The target is the MIP18 family-like domain-containing protein from Betaproteobacteria.

Target sequence: MTKEAAAASDRSALDEEQVRDVLRQVIDPEVGRDIVSLGLVYRVEVAPGSLVIEMTMTSPACPMGDMIVDDVHAALARVLPDTIGPDIRLVWEPPWNPSMMDEATKQHFGWTPE

Starting antibody Fv, with its heavy chain (HC) and light chain (LC) each numbered sequentially: VH: QVQLQESGPGLVKPSETLSLTCTVSGFSIRVGFWHWVRQAPGKGLEWLGVISSIGYTDYNTPFTSRLTISVDTSKNQFSLKLSSVTAADTAVYYCARQLLGVIDHWGQGTLVTVSS VL: EIVLTQSPDFQSVTPKEKVTITCRASQSVGTFLHWYQQKPDQSPKLLIKHATTLDSGIPSRFSGSGSGTDFTLTINSLEAEDAATYYCQQNYNDQWTFGQGTKLEIK

This is the structural model for those sequences.
């Protein structure tokens, strides 16, 4: 395997969790927490030369949707080769709800099943 | 505890500009989205608009030509200006915080009367 | 514009009875439907968020159900303090709207 082939294989081998770790840099300005902790990242599909991210907002009425998508692109651009243009899709099904947040974030906002 | 407090003149003359300020305490305005909602006497709630801490806004469509919402993060305040008011603009005006996609805190409301 | 129509506009109720208030949206709003309680001369208060989730500190006699276009607020054993006007509100799009309100009074 050549050095360039190994490097391409390493980048195409980014797994879902590594992508989610990058996305933790993106802050939802409504909440002041990252989009992964809020449960806004629904699907990360990694394939050779391809990355699809389906994500949502706490509401479709969010005026900052374009800015958050731009922040996602910027965060990924720091770690992806120029040959991968990630496909970022805003989706509204299923509708986001607070149960989708991680446990620490639920506790922070006082959303706990009792 | 987070508190929202509306302030401004309670009486405004027709054709003039209604101007209100909401002061937020116990919480940084840099987080959340910040709303104005009004309620005419004996009527229901009417959404006016929203602003983020960096100035992105959405307005209720009938108000787009008359309404300006602004934010001053250094004072932890956001404001409402409604130009060319008439008696139909007489209402209790509420400021409110949106967090996690819902309004979870409301100010006490301030009555603004539009009268000669 | 998404219109929310509540039923009934007004209801006189007896304590300890079950009360049901409905909210119908003119188009689907998913679960982006929230309920507020407003007692006389007070600010509104968040009651139920995202159609079904009680806000912190809300008594368990309140519940919400529904998705899409049809939503219900239920008070399972009404108490005198529940006399108020109840509003549904949607934020499915950038034009937030409220229902017209349902006023509950105690017999």

Every structure and every change in binding described here is computed rather than measured.

## Candidate 1: HC Ile54 and LC His50

Mutating HC Ile54 to Leu and LC His50 to Phe is predicted to be roughly binding-neutral. In CDR-H2, leucine rests against target Met64 as isoleucine does. In CDR-L2, either ring lies against target Trp96 and Pro98. Elsewhere, LC Asn91 loses a backbone hydrogen bond to target Ser59. The starting design remains the running best.

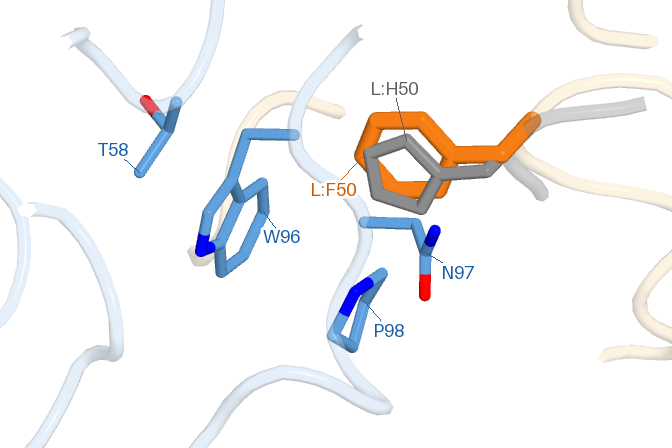
LC His50 to Phe near target Trp96 and Pro98, with the old side chain gray, the new one orange and the target blue. The close-ups each come from a single predicted structure, whose polar contacts are dashed; a bond that most other predictions lack is treated as absent in the text.

## Candidate 2: LC Phe32 and Trp96

In this binder, LC Phe32 to Tyr with LC Trp96 to Tyr boosts predicted binding. Tyr32, in CDR-L1, keeps the ring's contacts with target Ser59, Pro60 and Pro95, and its hydroxyl adds a hydrogen bond to the backbone of target Trp96. In CDR-L3, Tyr96 settles against target Ala61, which the tryptophan only grazes.

Either mutation could explain the gain, which comes despite the loss of LC Asn91's backbone bond to target Ser59. Both carry forward.

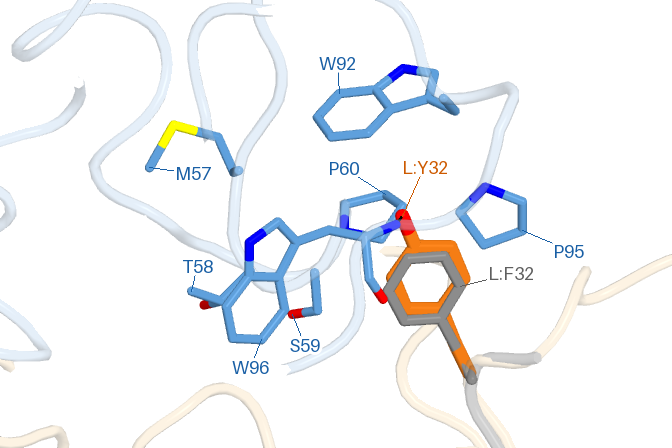
LC Phe32 to Tyr beside target Ser59, Pro60, Pro95 and Trp96.

## Candidate 3: LC Tyr32

The binder is altered by LC Tyr32 to Trp, and its modelled grip loosens. The larger ring touches target Thr58, Ser59, Pro60 and Trp96, but gives up Pro95 and the hydrogen bond to the Trp96 backbone. Extra bulk seems a poor trade for a well-placed hydroxyl, and Tyr32 stays.

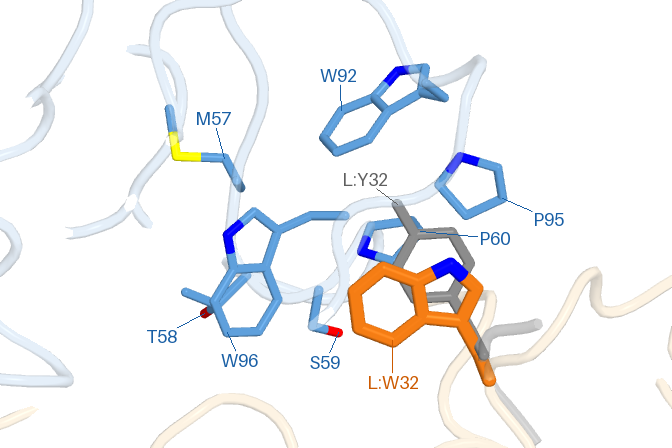
LC Tyr32 to Trp among target Thr58, Ser59, Pro60, Pro95 and Trp96.

## Candidate 4: HC Phe33

For HC Phe33 to Asn, the computed effect on binding is about nil. This CDR-H1 phenylalanine spans target Glu30, Cys62, Pro63 and Met64, while asparagine reaches only Glu30. The contacts do not explain why that costs so little. The running best keeps Phe33.

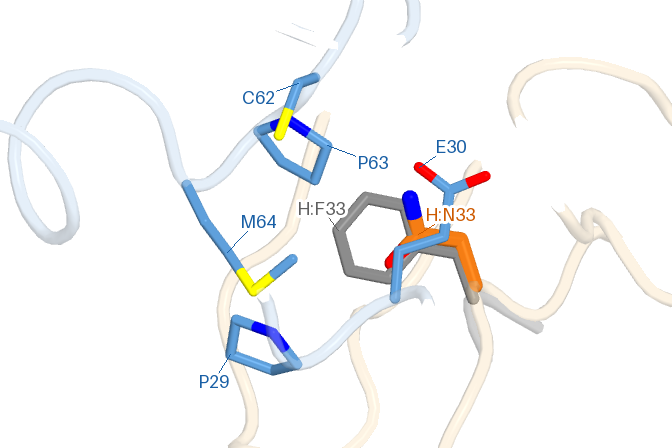
HC Phe33 to Asn with target Glu30, Cys62, Pro63 and Met64.

## Candidate 5: HC Leu100 and Val102

According to the structural model, HC Leu100 to His with HC Val102 to Lys greatly decreases binding. In CDR-H3, Leu100 nestles among target Val31, Trp96 and Phe109 while its backbone hydrogen bonds to target Glu30, which HC Val102 merely brushes.

The variant cannot be placed reliably, so its contacts are unknown. A polar histidine may suit that oily patch poorly, but the lysine could also be responsible. Neither is kept.

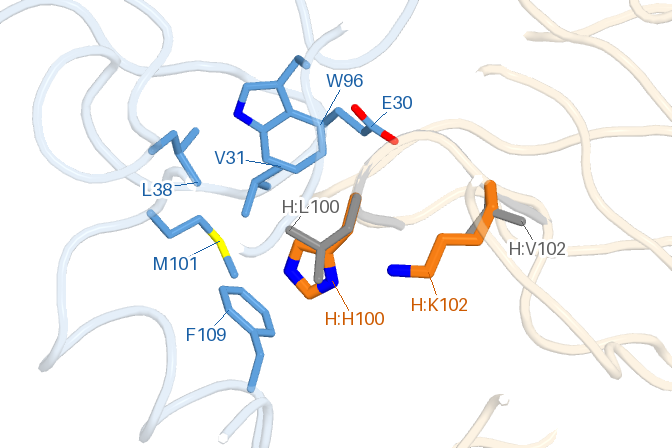
HC Leu100 to His and Val102 to Lys, laid onto the earlier design's pose near target Glu30, Val31, Trp96 and Phe109.

## Candidate 6: HC Phe33 and Gln98

Pairing HC Phe33 to His with HC Gln98 to Asn is expected to strongly disfavor complex formation. Both original residues touch target Glu30, and Gln98 hydrogen bonds to it from CDR-H3. Asparagine, one carbon shorter, may fall short of that partner. With no trustworthy binding geometry for the variant and Phe33 also changed, that is only a guess. Both mutations are dropped.

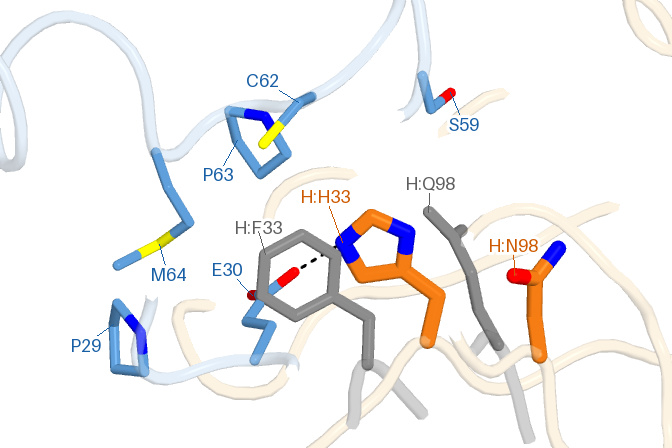
HC Phe33 to His and Gln98 to Asn around target Glu30, Cys62, Pro63 and Met64.

## Candidate 7: LC Tyr92

LC Tyr92 to Gly is a large gain for predicted binding. The CDR-L3 tyrosine leans on target Pro60, which glycine hardly reaches, but new contacts appear elsewhere. The backbone of LC Asn93 and the side chain of LC Tyr96 both hydrogen bond to the backbone of target Ala61, and LC Lys49 meets target Trp111.

Removing the ring, or adding glycine's flexibility, plausibly lets the loop settle into a better fit. A side chain can touch the target and still hold its neighbors back. This becomes the running best.

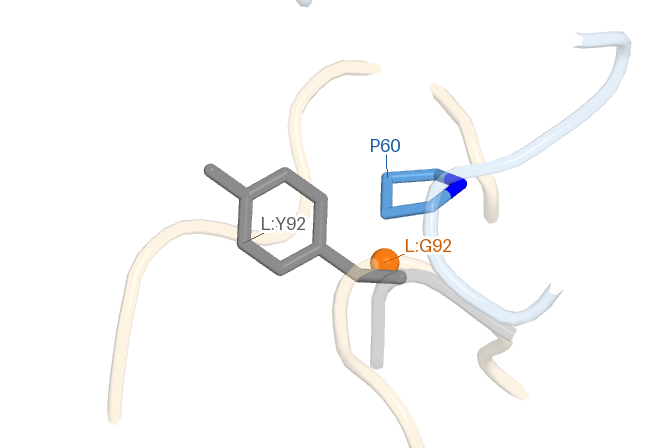
LC Tyr92 to Gly next to target Pro60.

## Candidate 8: HC Leu100 and Gly101

In this binder, HC Leu100 to Met with HC Gly101 to His sharply reduces computed binding. In the running best, both backbones hydrogen bond to target Glu30, and Leu100 contacts target Val31, Trp96, Met101, Phe109 and Trp111.

The model is unsure where the variant sits. Histidine might crowd a turn that suits glycine, or methionine might fit the hydrophobic patch less well. The running best stands.

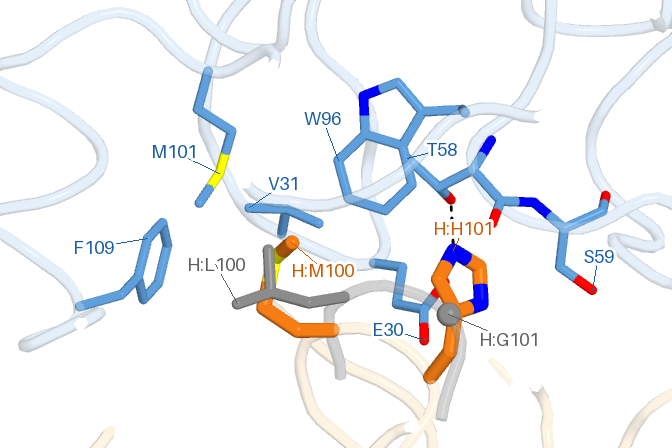
HC Leu100 to Met and Gly101 to His near target Glu30, Val31, Trp96, Met101 and Phe109.

## Candidate 9: LC Asn91

The mutation here is LC Asn91 to Glu, and the predicted hold on the target becomes much weaker. Glutamate still hydrogen bonds to target Ser59 from CDR-L3, but no longer fits snugly against it. LC Tyr96 loses its bond to target Ala61. Farther off, HC Val31 parts from target Gly32, and HC Gly32 loses a backbone bond to target Pro29.

A longer, charged side chain here may shift how both chains sit. Asn91 stays.

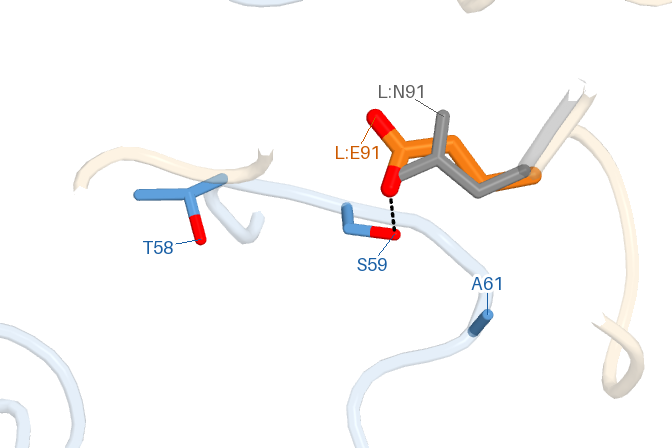
LC Asn91 to Glu beside target Thr58, Ser59 and Ala61.

## Candidate 10: LC Tyr96

LC Tyr96 to Val registers little effect on modelled binding. Valine loses the hydrogen bond to target Ala61 and most of the contact with it, and LC Lys49 leaves target Trp111. Meanwhile, HC Val50 and Asp58 come up against target Pro63, which may compensate. The running best retains Tyr96.

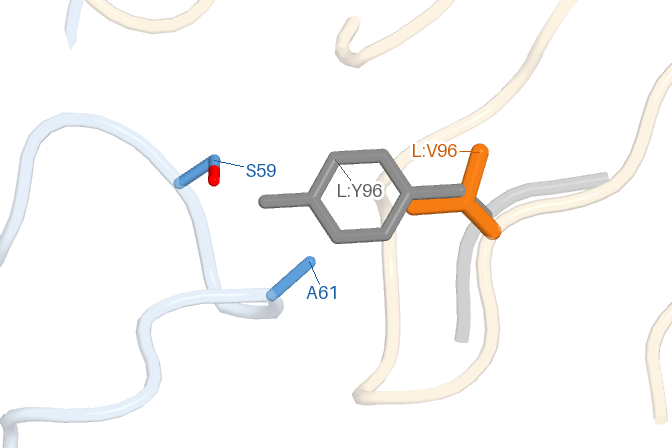
LC Tyr96 to Val with target Ser59 and Ala61.

## Candidate 11: HC Phe33 again

According to the model, HC Phe33 to Asn decreases binding when made in the current running best. As before, it keeps target Glu30 and loses Cys62, Pro63 and Met64. New contacts from HC Ile54 to target Pro29 and Met67 apparently do not make up the difference.

The same mutation is about neutral in candidate 4, which lacks LC Gly92, so its cost seems to depend on the rest of the interface. Phe33 stays.

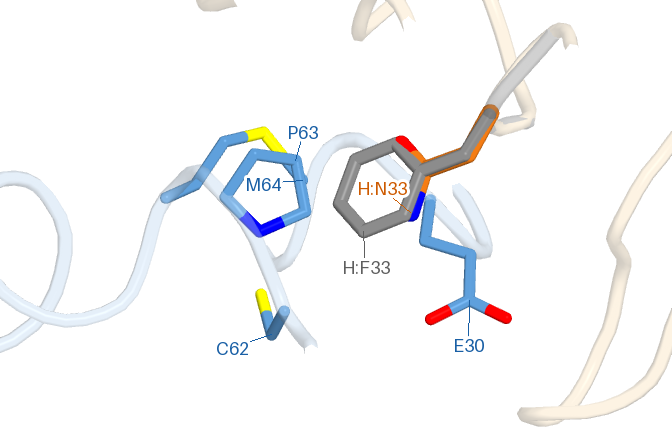
HC Phe33 to Asn facing target Glu30, Cys62, Pro63 and Met64.

## Candidate 12: HC Ser52

HC Ser52 to Arg is predicted to disfavor complex formation. Either residue touches target Met64 from CDR-H2, but the neighbors rearrange. HC Phe33 trades target Cys62 and Pro63 for Ala61, and HC Tyr56 loses target Met64. HC Ile54 gains target Met67, and HC Gly101 adds a backbone bond to target Thr58. The bulky arginine probably displaces more useful packing than it creates, and it is not kept.

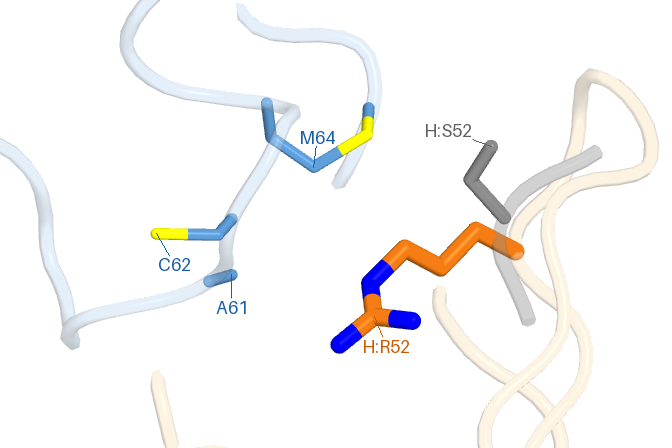
HC Ser52 to Arg near target Ala61, Cys62 and Met64.

## Candidate 13: HC Tyr56 and LC Tyr32

HC Tyr56 to Glu with LC Tyr32 to Leu is a large loss for computed binding. In CDR-H2, glutamate keeps target Pro63 and Met64 but loses Met67, and it puts a charge on a nonpolar surface. The LC leucine holds only target Ser59, giving up Pro60, Pro95 and the bond to the Trp96 backbone. Either missing ring could account for the drop, and both tyrosines stay.

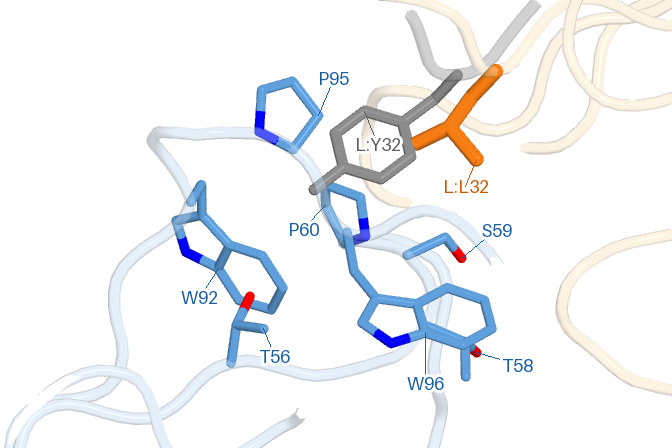
LC Tyr32 to Leu among target Ser59, Pro60, Pro95 and Trp96.

## Candidate 14: LC Lys49 and Asn93

In this binder, LC Lys49 to Gln with LC Asn93 to Gly improves predicted binding. Both positions keep their contacts: framework residue 49 lies against target Trp111, and residue 93 in CDR-L3 bonds backbone to backbone with target Ala61. What is new is a similar bond from LC Asn91 to that alanine.

Another glycine may help the loop align with the target's main chain, though removing the lysine's charge could matter too. Both mutations join the running best.

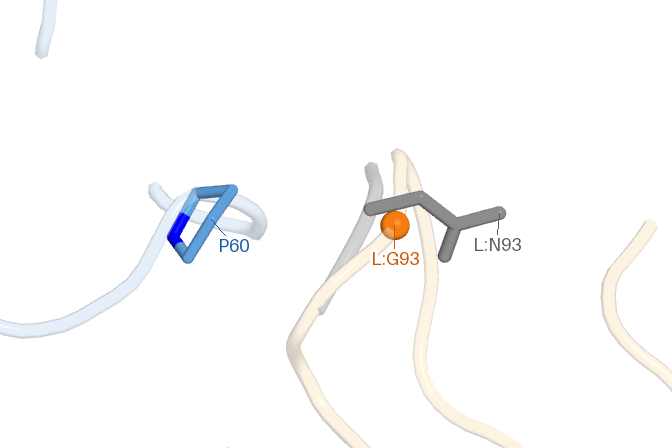
LC Asn93 to Gly near target Pro60.

## Candidate 15: LC Gly93

The binder is altered by LC Gly93 to Val, and its modelled grip stays about as it was. Valine loses the backbone bond to target Ala61 and makes no lasting contact in its place. Neither that bond nor glycine itself appears essential here. The running best is unchanged.

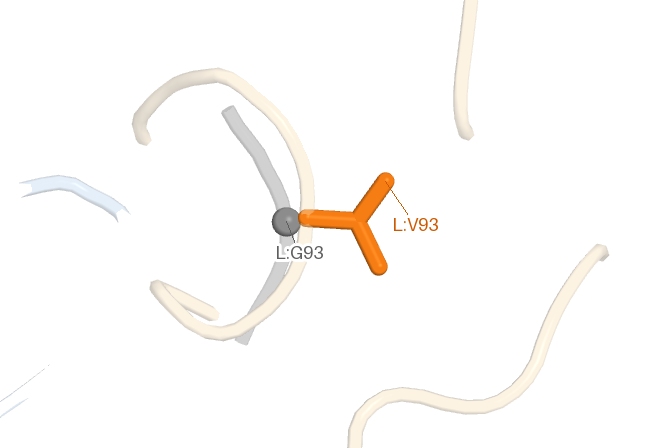
LC Gly93 to Val, with no target residue close enough to be drawn.

## What this target wants

The best design overall is candidate 14, predicted to bind far better than the start. It carries LC Phe32 to Tyr, Lys49 to Gln, Tyr92 to Gly, Asn93 to Gly and Trp96 to Tyr, with the HC unchanged.

Final sequence: VH: QVQLQESGPGLVKPSETLSLTCTVSGFSIRVGFWHWVRQAPGKGLEWLGVISSIGYTDYNTPFTSRLTISVDTSKNQFSLKLSSVTAADTAVYYCARQLLGVIDHWGQGTLVTVSS VL: EIVLTQSPDFQSVTPKEKVTITCRASQSVGTYLHWYQQKPDQSPKLLIQHATTLDSGIPSRFSGSGSGTDFTLTINSLEAEDAATYYCQQNGGDQYTFGQGTKLEIK

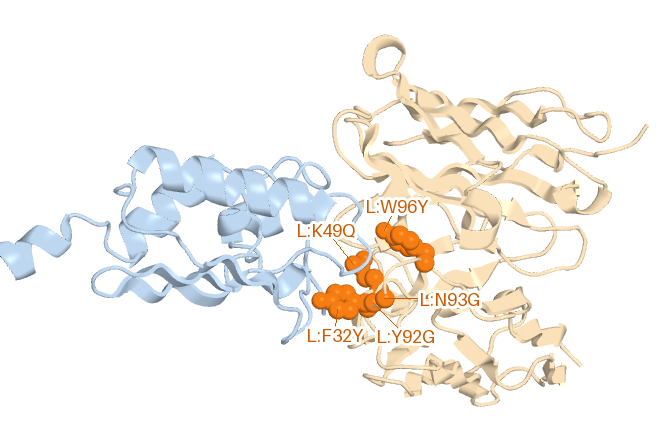
The final complex, with the target pale blue, the binder pale orange and side chains that differ from the start as orange spheres.

On the HC, the predictions favor surrounding target Glu30 with hydrogen bonds from Gln98 and the backbones of Gly32, Leu100 and Gly101. They keep a nonpolar Leu100 against target Val31, Trp96, Met101 and Phe109. Over target Pro63 and Met64, they favor aromatic HC Phe33 and Tyr56 with a small Ser52 alongside. The evidence for HC positions 56, 98, 100 and 101 comes only from paired mutations.

On the LC, they favor a tyrosine at 32, whose ring meets the target's prolines while its hydroxyl reaches the backbone. They also favor a compact, neutral Asn91 and a glycine at 92, with CDR-L3 hydrogen bonding to the backbone of target Ala61. LC positions 93 and 96 are more forgiving, and each tolerates valine.

The predictions argue against glutamate at LC 91, tyrosine at LC 92, tryptophan at LC 32 and arginine at HC 52, and they suggest caution with the CDR-H3 residues around target Glu30.